# Mutating a minibinder against a bacterial four-helix bundle protein

Our target is a bacterial four-helix bundle protein: MRNFRELEIWQLGMQLAIKIYPLTEDWPQVHLFRLTAQILGASSAVPTNIAEGCGRSSDRDFKRYLEYALGEAFETETQVLLAFSYKLLTENEKDELIEDLHLLQRKINAFIQAIK

We start from this minibinder: MSEGERLFFRLVFALRAGDAEGAIEVIEKLKEVEPDKAEALEEAKEVLEEGAGSELSEEEKYKRFVEAMKIVMKLFIEHMVEEYEKAQQ

The predicted pose of the binder on its target:
Amino acid sequence: MRNFRELEIWQLGMQLAIKIYPLTEDWPQVHLFRLTAQILGASSAVPTNIAEGCGRSSDRDFKRYLEYALGEAFETETQVLLAFSYKLLTENEKDELIEDLHLLQRKINAFIQAIK
Amino acid sequence: MSEGERLFFRLVFALRAGDAEGAIEVIEKLKEVEPDKAEALEEAKEVLEEGAGSELSEEEKYKRFVEAMKIVMKLFIEHMVEEYEKAQQ
Repeated sequence: MRNFRELEIWQLGMQLAIKIYPLTEDWPQVHLFRLTAQILGASSAVPTNIAEGCGRSSDRDFKRYLEYALGEAFETETQVLLAFSYKLLTENEKDELIEDLHLLQRKINAFIQAIK
Repeated sequence: MSEGERLFFRLVFALRAGDAEGAIEVIEKLKEVEPDKAEALEEAKEVLEEGAGSELSEEEKYKRFVEAMKIVMKLFIEHMVEEYEKAQQ
């Protein structure tokens, strides 16, 4: 059983979630609350799925949870781009998050490929 | 993984799924395991219960759900940082 806290993919996922959360604090709740819920849900699900996968006994289950995490990372990127289009993020905030997301996605995928 | 961590993850999963009742059940358990966070957890529960009211419009229910989600995410991040601060730096 792996210690998820030592995995770079978990650490990067947590750093992303920590970065995203405060950016949403002032977003309009009435008109864009679905976007807020979606981005918080997807971004938190990345490290959560990685941690859950580390608790599984088989490599097959571990790989499946990492695939879920990768899917959530793709959804988070989509939500970041939508938030930017609604002017909820500055261009610099969007660019930094997208760079972080692409690194995270590449590393999760590489980790998945290393598991048979 | 500690029981508190498992319950935090389950709470995140319940909120991600839009399962307010499931989230409330997990909050009740989490308050027992993490008593130092019980006040904030109670606040999140109360917001979720307000959102379950039959008199509220769909938008009013959803707003309260988002409010509860923000409270829970703050606690989740703080909890994980506190327990693994050295490992993350």

Every structure here is a prediction, and computation, not measurement, tells us whether a mutation strengthens binding, weakens it or leaves it alone.

## Phe9Trp

Each step mutates the template, our best design so far. First we enlarge Phe9, in the binder's first helix. The starting design has no reliable placement on the target, so we cannot say what this ring touches.

Predicted binding is about the same. The placement stays uncertain, and we keep the template.

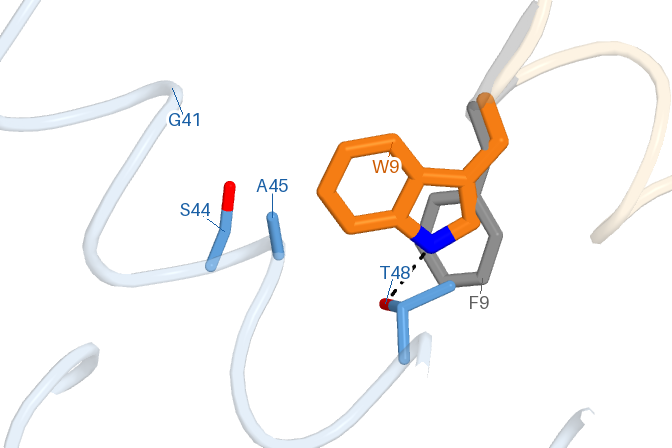
Phe9Trp near target Gly41, Ser44, Ala45 and Thr48, with the old binder overlaid on the new pose, the old side chain gray, the new one orange and target residues blue. Here and below, any dashes link polar atoms that lie close in one sampled model; the text follows the consensus of the predictions, so the two can differ.

## Arg16Gln

Further along that helix, we neutralize Arg16, whose partners are likewise unknown.

Computed binding goes down. Losing the charge may matter, but neither design docks reliably enough to tell us.

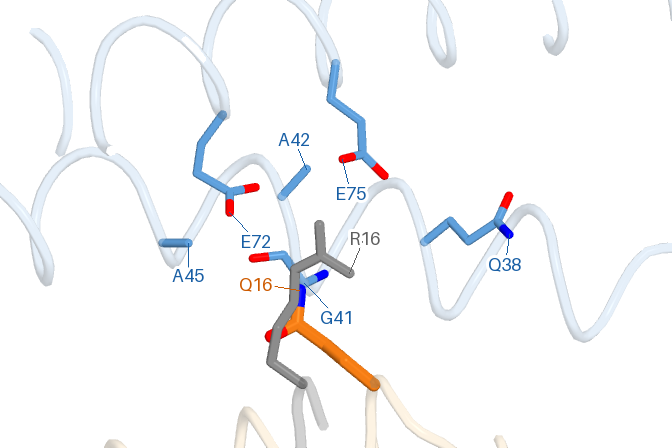
Arg16Gln with target Gln38, Gly41, Ala42 and Glu72.

## Lys63Glu

Now we reverse a charge in the binder's fourth helix, at a lysine with no established contacts.

The predicted effect is neutral. The glutamate settles against target Phe33, but with no overall gain the template stays.

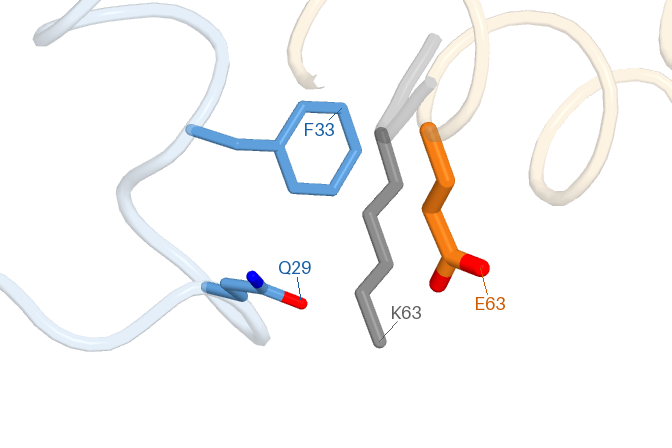
Lys63Glu with target Gln29 and Phe33.

## Glu5Lys

Back in the first helix, we turn Glu5 positive, again without knowing what it touches.

This is expected to hurt. The site may prefer an acid, though there is no trustworthy pose to show why.

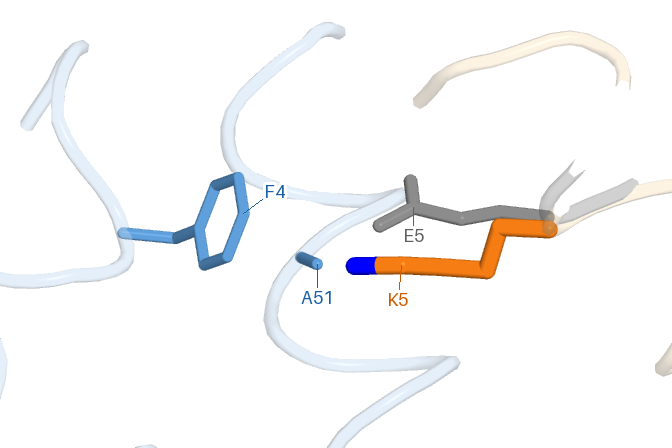
Glu5Lys near target Phe4 and Ala51, with the old binder overlaid on the new pose.

## Phe76Tyr

We add a hydroxyl to Phe76 in the fourth helix, another residue we cannot yet place.

Predicted binding is stronger, and this becomes the template. We now have a confident pose, with the tyrosine resting on target Ser44 and hydrogen-bonding to target Thr48. That bond probably helps fix the helix in position.

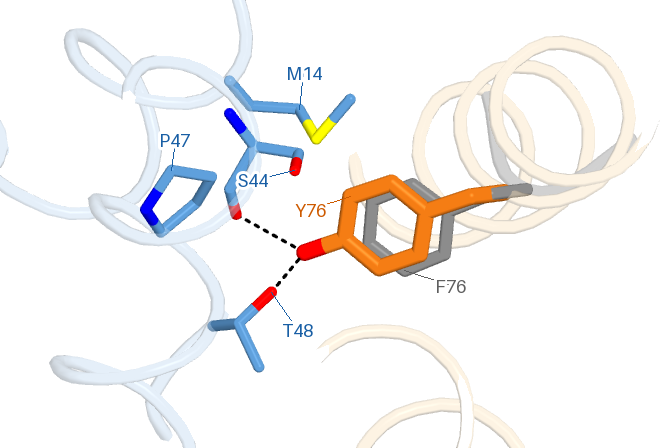
Phe76Tyr with target Met14, Ser44, Pro47 and Thr48.

## Phe9Glu

In this template, binder Phe9 lies against the target's Phe4, Thr48 and Ala51. We make it an acid.

Computed binding drops. Of those contacts, the glutamate keeps only Thr48, and it sits close to target Glu52. Binder Val12 and Phe13 lose packing too, although Met1 gains some. The likely cost is a lost ring together with repulsion between like charges.

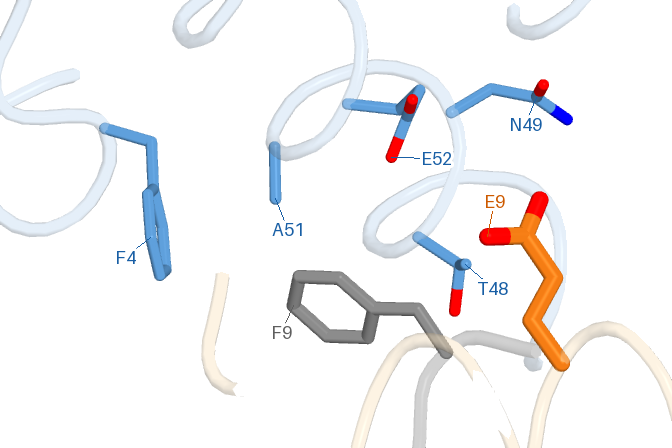
Phe9Glu with target Phe4, Thr48, Ala51 and Glu52.

## Phe9Val

Now we swap the same ring, with the same three partners, for a small hydrophobic group.

Predicted binding is far weaker, and the pose becomes uncertain. Valine may be too short to span the patch, though the contacts do not explain why glutamate holds a pose and valine does not.

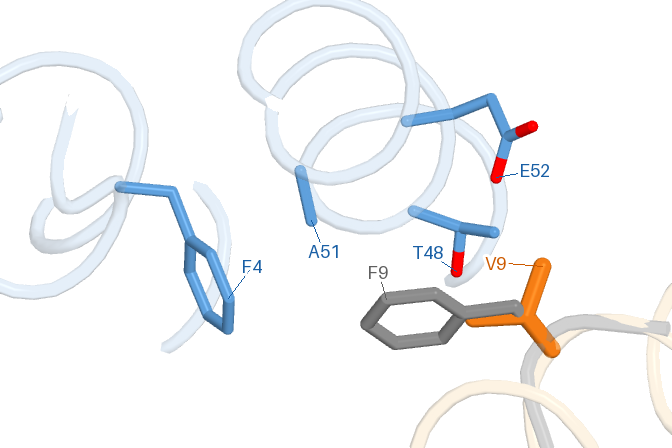
Phe9Val with target Phe4, Thr48, Ala51 and Glu52.

## Ile77Val

Ile77, in the binder's fourth helix, leans on target Tyr21. We trim it by one carbon.

The predicted effect is strongly negative, and the binder no longer docks reliably. That extra carbon may be needed to reach the target's ring.

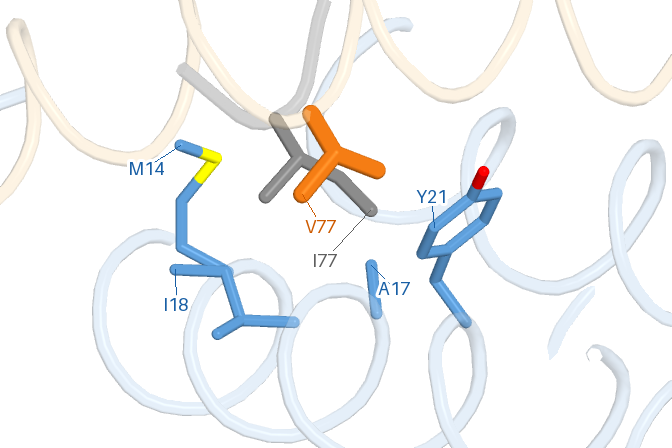
Ile77Val with target Met14, Ala17, Ile18 and Tyr21.

## Lys63Glu with Tyr76 in place

We repeat this charge reversal on the current template, where binder Lys63 lies along target Phe33.

This time computed binding goes down. The glutamate only grazes target Gln29, and other contacts go, including binder Glu59's with Phe33 and binder Arg16's hydrogen bond to target Gln38. Lysine's longer chain probably covers the ring better, an advantage the poorly placed starting design may have been unable to use.

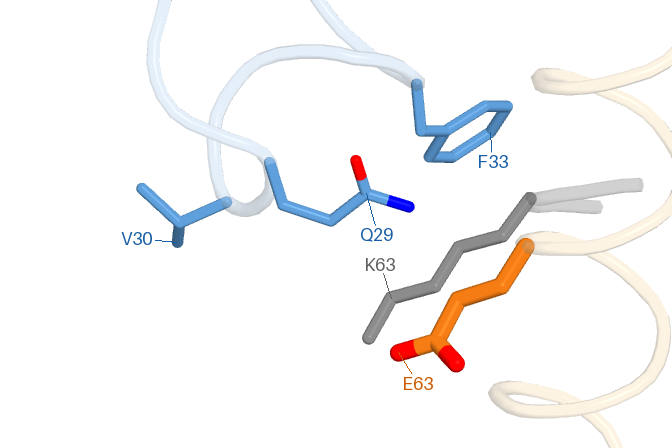
Lys63Glu with target Gln29, Val30 and Phe33.

## Phe13Asn

Phe13, in the binder's first helix, touches target Thr48, Asn49 and Glu52. We make it small and polar.

Predicted binding hardly moves, and we keep the template. The asparagine finds no lasting partner, and binder Asp- or Glu-based anchoring at position 5 is lost along with some Phe9 packing. However, binder Arg6 forms a salt bridge with target Glu52, and binder Met1 reaches target Thr48 and Ala51, which may compensate.

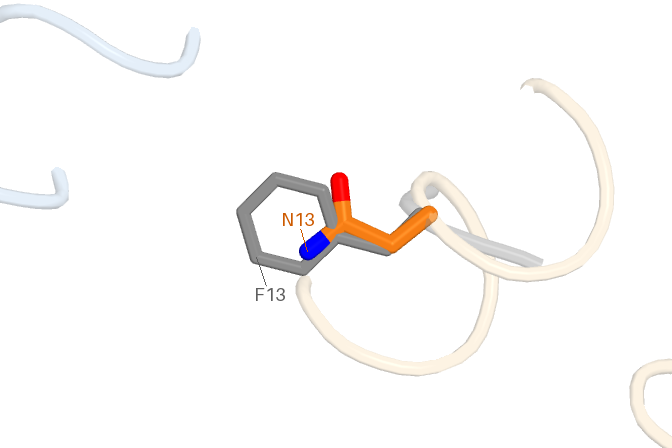
Phe13Asn, with the old binder overlaid on the new pose and no target residue near enough to draw.

## Tyr62Gln

Tyr62, in the binder's fourth helix, spreads across target Phe33, Arg34 and Ala37. We substitute glutamine.

The mutation is expected to hurt. Only the Phe33 contact survives, and binder Phe9 and Val12 also lose packing. Binder Arg6 pairs with target Glu52 but nears the like charge of target Arg56. Glutamine presumably cannot cover what the broad ring does.

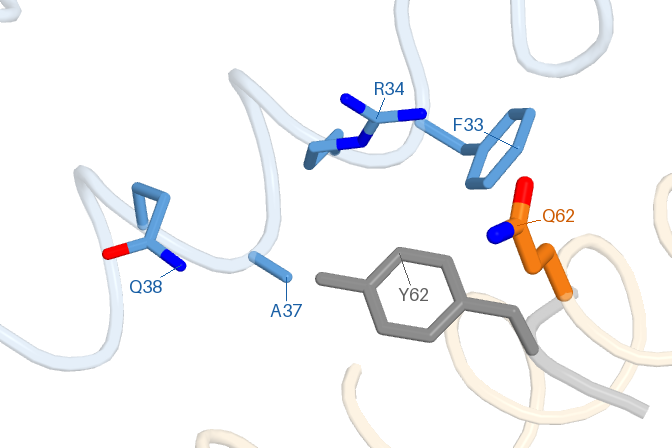
Tyr62Gln with target Phe33, Arg34, Ala37 and Gln38.

## Glu83Tyr

Late in the fourth helix, binder Glu83 rests against target Arg5 and forms a salt bridge with it. We try tyrosine.

Computed binding falls sharply, leaving no dependable pose. The lost charge pair is a likely cause, and the ring's bulk may contribute.

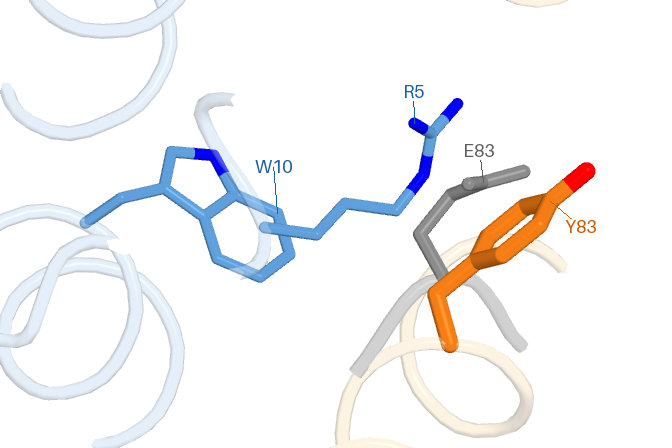
Glu83Tyr with target Arg5 and Trp10.

## Arg16Met

Binder Arg16 now lies across target Gly41 and Ala42, hydrogen-bonds to Gln38 and forms a salt bridge with Glu72. Methionine keeps a long chain without the charge.

Predicted binding is much weaker, and the placement becomes uncertain. Since glutamine also lost ground here, arginine's charged tip probably matters.

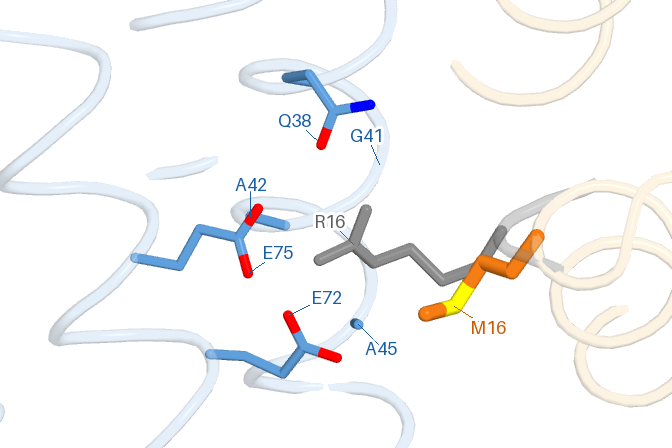
Arg16Met with target Gln38, Gly41, Ala42 and Glu72, the variant overlaid on the earlier design's pose.

## Glu5Asp

Binder Glu5 forms its own salt bridge with target Arg5. We shorten it by one carbon.

The predicted effect is strongly positive, so we adopt this template. The bridge remains. Binder Met1 gains target Phe4, and Ile77 takes over target Ile18 from Val81, while binder Tyr84 leaves target Gln11. A shorter acid may seat the helix better, and the nearby arginine could explain the earlier result with lysine. Still, these shifts hardly account for so large a gain.

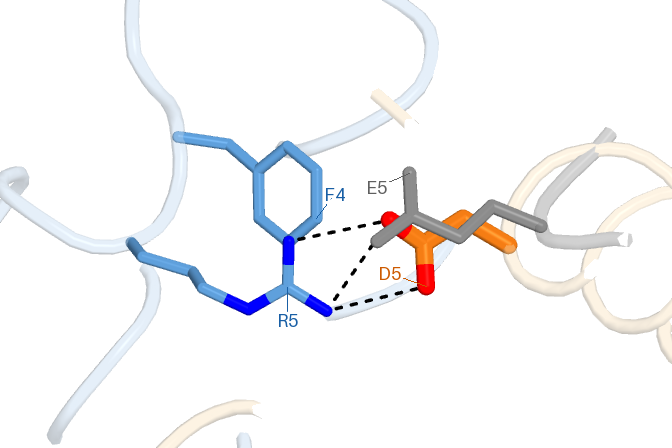
Glu5Asp with target Phe4 and Arg5.

## Tyr76Met

Binder Tyr76 sits on target Ser44 and hydrogen-bonds to target Thr48. We replace it with flexible methionine.

This is expected to hurt badly. Methionine merely brushes target Met14 and Ser44, and the hydrogen bond is gone. Phenylalanine also does less well than tyrosine, suggesting that the site rewards a hydroxyl held on a rigid ring.

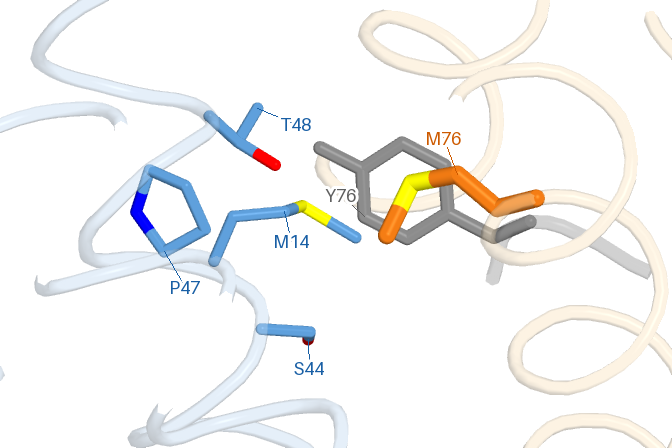
Tyr76Met with target Met14, Ser44, Pro47 and Thr48.

## Phe9Leu

Binder Phe9 still touches target Phe4, Thr48 and Ala51. We try leucine, a larger hydrophobic residue than valine.

Computed binding goes down steeply, and the pose is again unreliable. Hydrophobicity alone seems insufficient. The patch probably wants a flat ring, since only tryptophan is a neutral substitute, albeit in the poorly placed starting design.

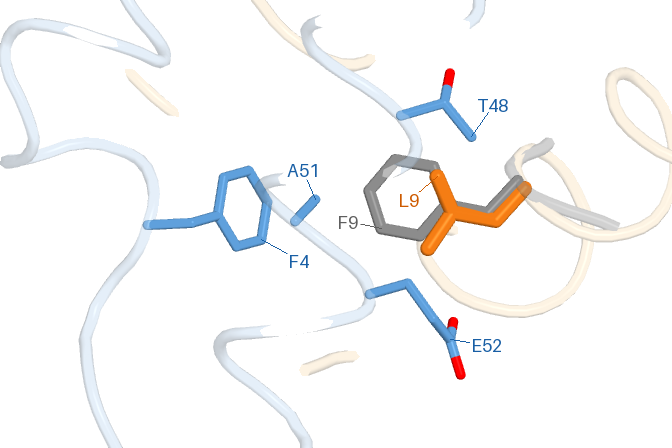
Phe9Leu with target Phe4, Thr48, Ala51 and Glu52.

## Met73Val

Met73, in the binder's fourth helix, touches target Tyr21 and Ser44. We put in the shorter, branched valine.

Predicted binding is far stronger, and we carry this forward. Valine keeps both partners and adds target Leu40. Binder Met69 shifts from target Ala37 to Gly41, Tyr76 gains target Met14, and Tyr84 replaces Glu83 in packing against target Arg5. A compact side chain probably lets the helix settle more snugly.

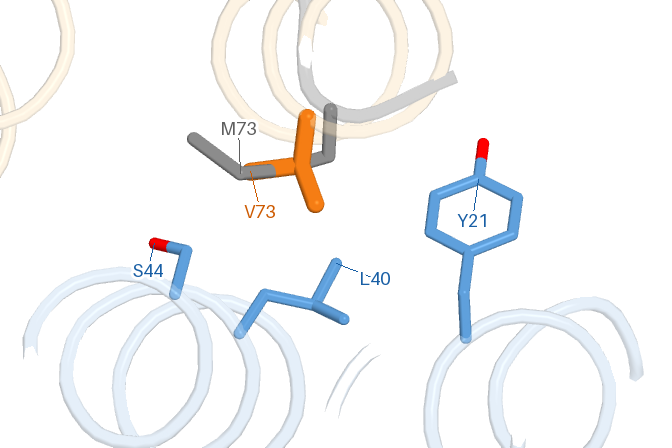
Met73Val with target Tyr21, Leu40 and Ser44.

## What the target wants

Our best design is Glu5Asp/Met73Val/Phe76Tyr, with a confident interface and far stronger predicted binding than the start: MSEGDRLFFRLVFALRAGDAEGAIEVIEKLKEVEPDKAEALEEAKEVLEEGAGSELSEEEKYKRFVEAMKIVVKLYIEHMVEEYEKAQQ

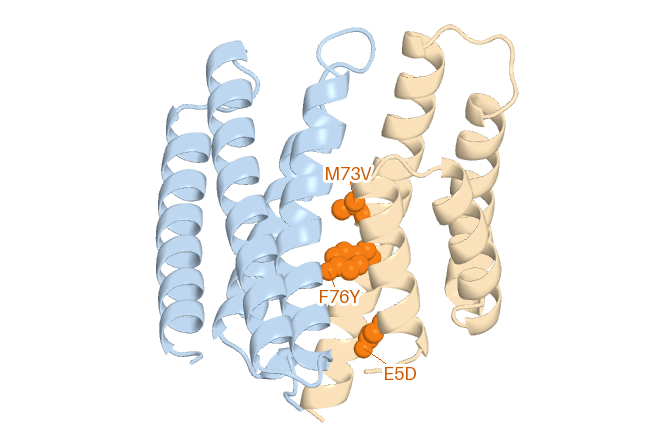
The whole final complex, with the target pale blue, the binder pale orange and the mutated side chains as orange spheres.

The binder's first and fourth helices carry the interface. On the first, the predictions favor a short acid at position 5 for target Arg5, an aromatic ring at 9 for target Phe4, Thr48 and Ala51, and arginine at 16 for target Glu72. Position 13 appears more forgiving.

On the fourth, they favor tyrosine at 62 and lysine at 63 around target Phe33, compact valine at 73 against target Leu40, and isoleucine at 77 against target Ile18 and Tyr21. Position 76 does best with tyrosine, whose hydroxyl reaches target Thr48.

The predictions argue against giving up the rings at binder positions 9, 62 and 76, trimming Ile77, neutralizing Arg16, replacing Glu83 with tyrosine, or reversing the charge at 5 or 63.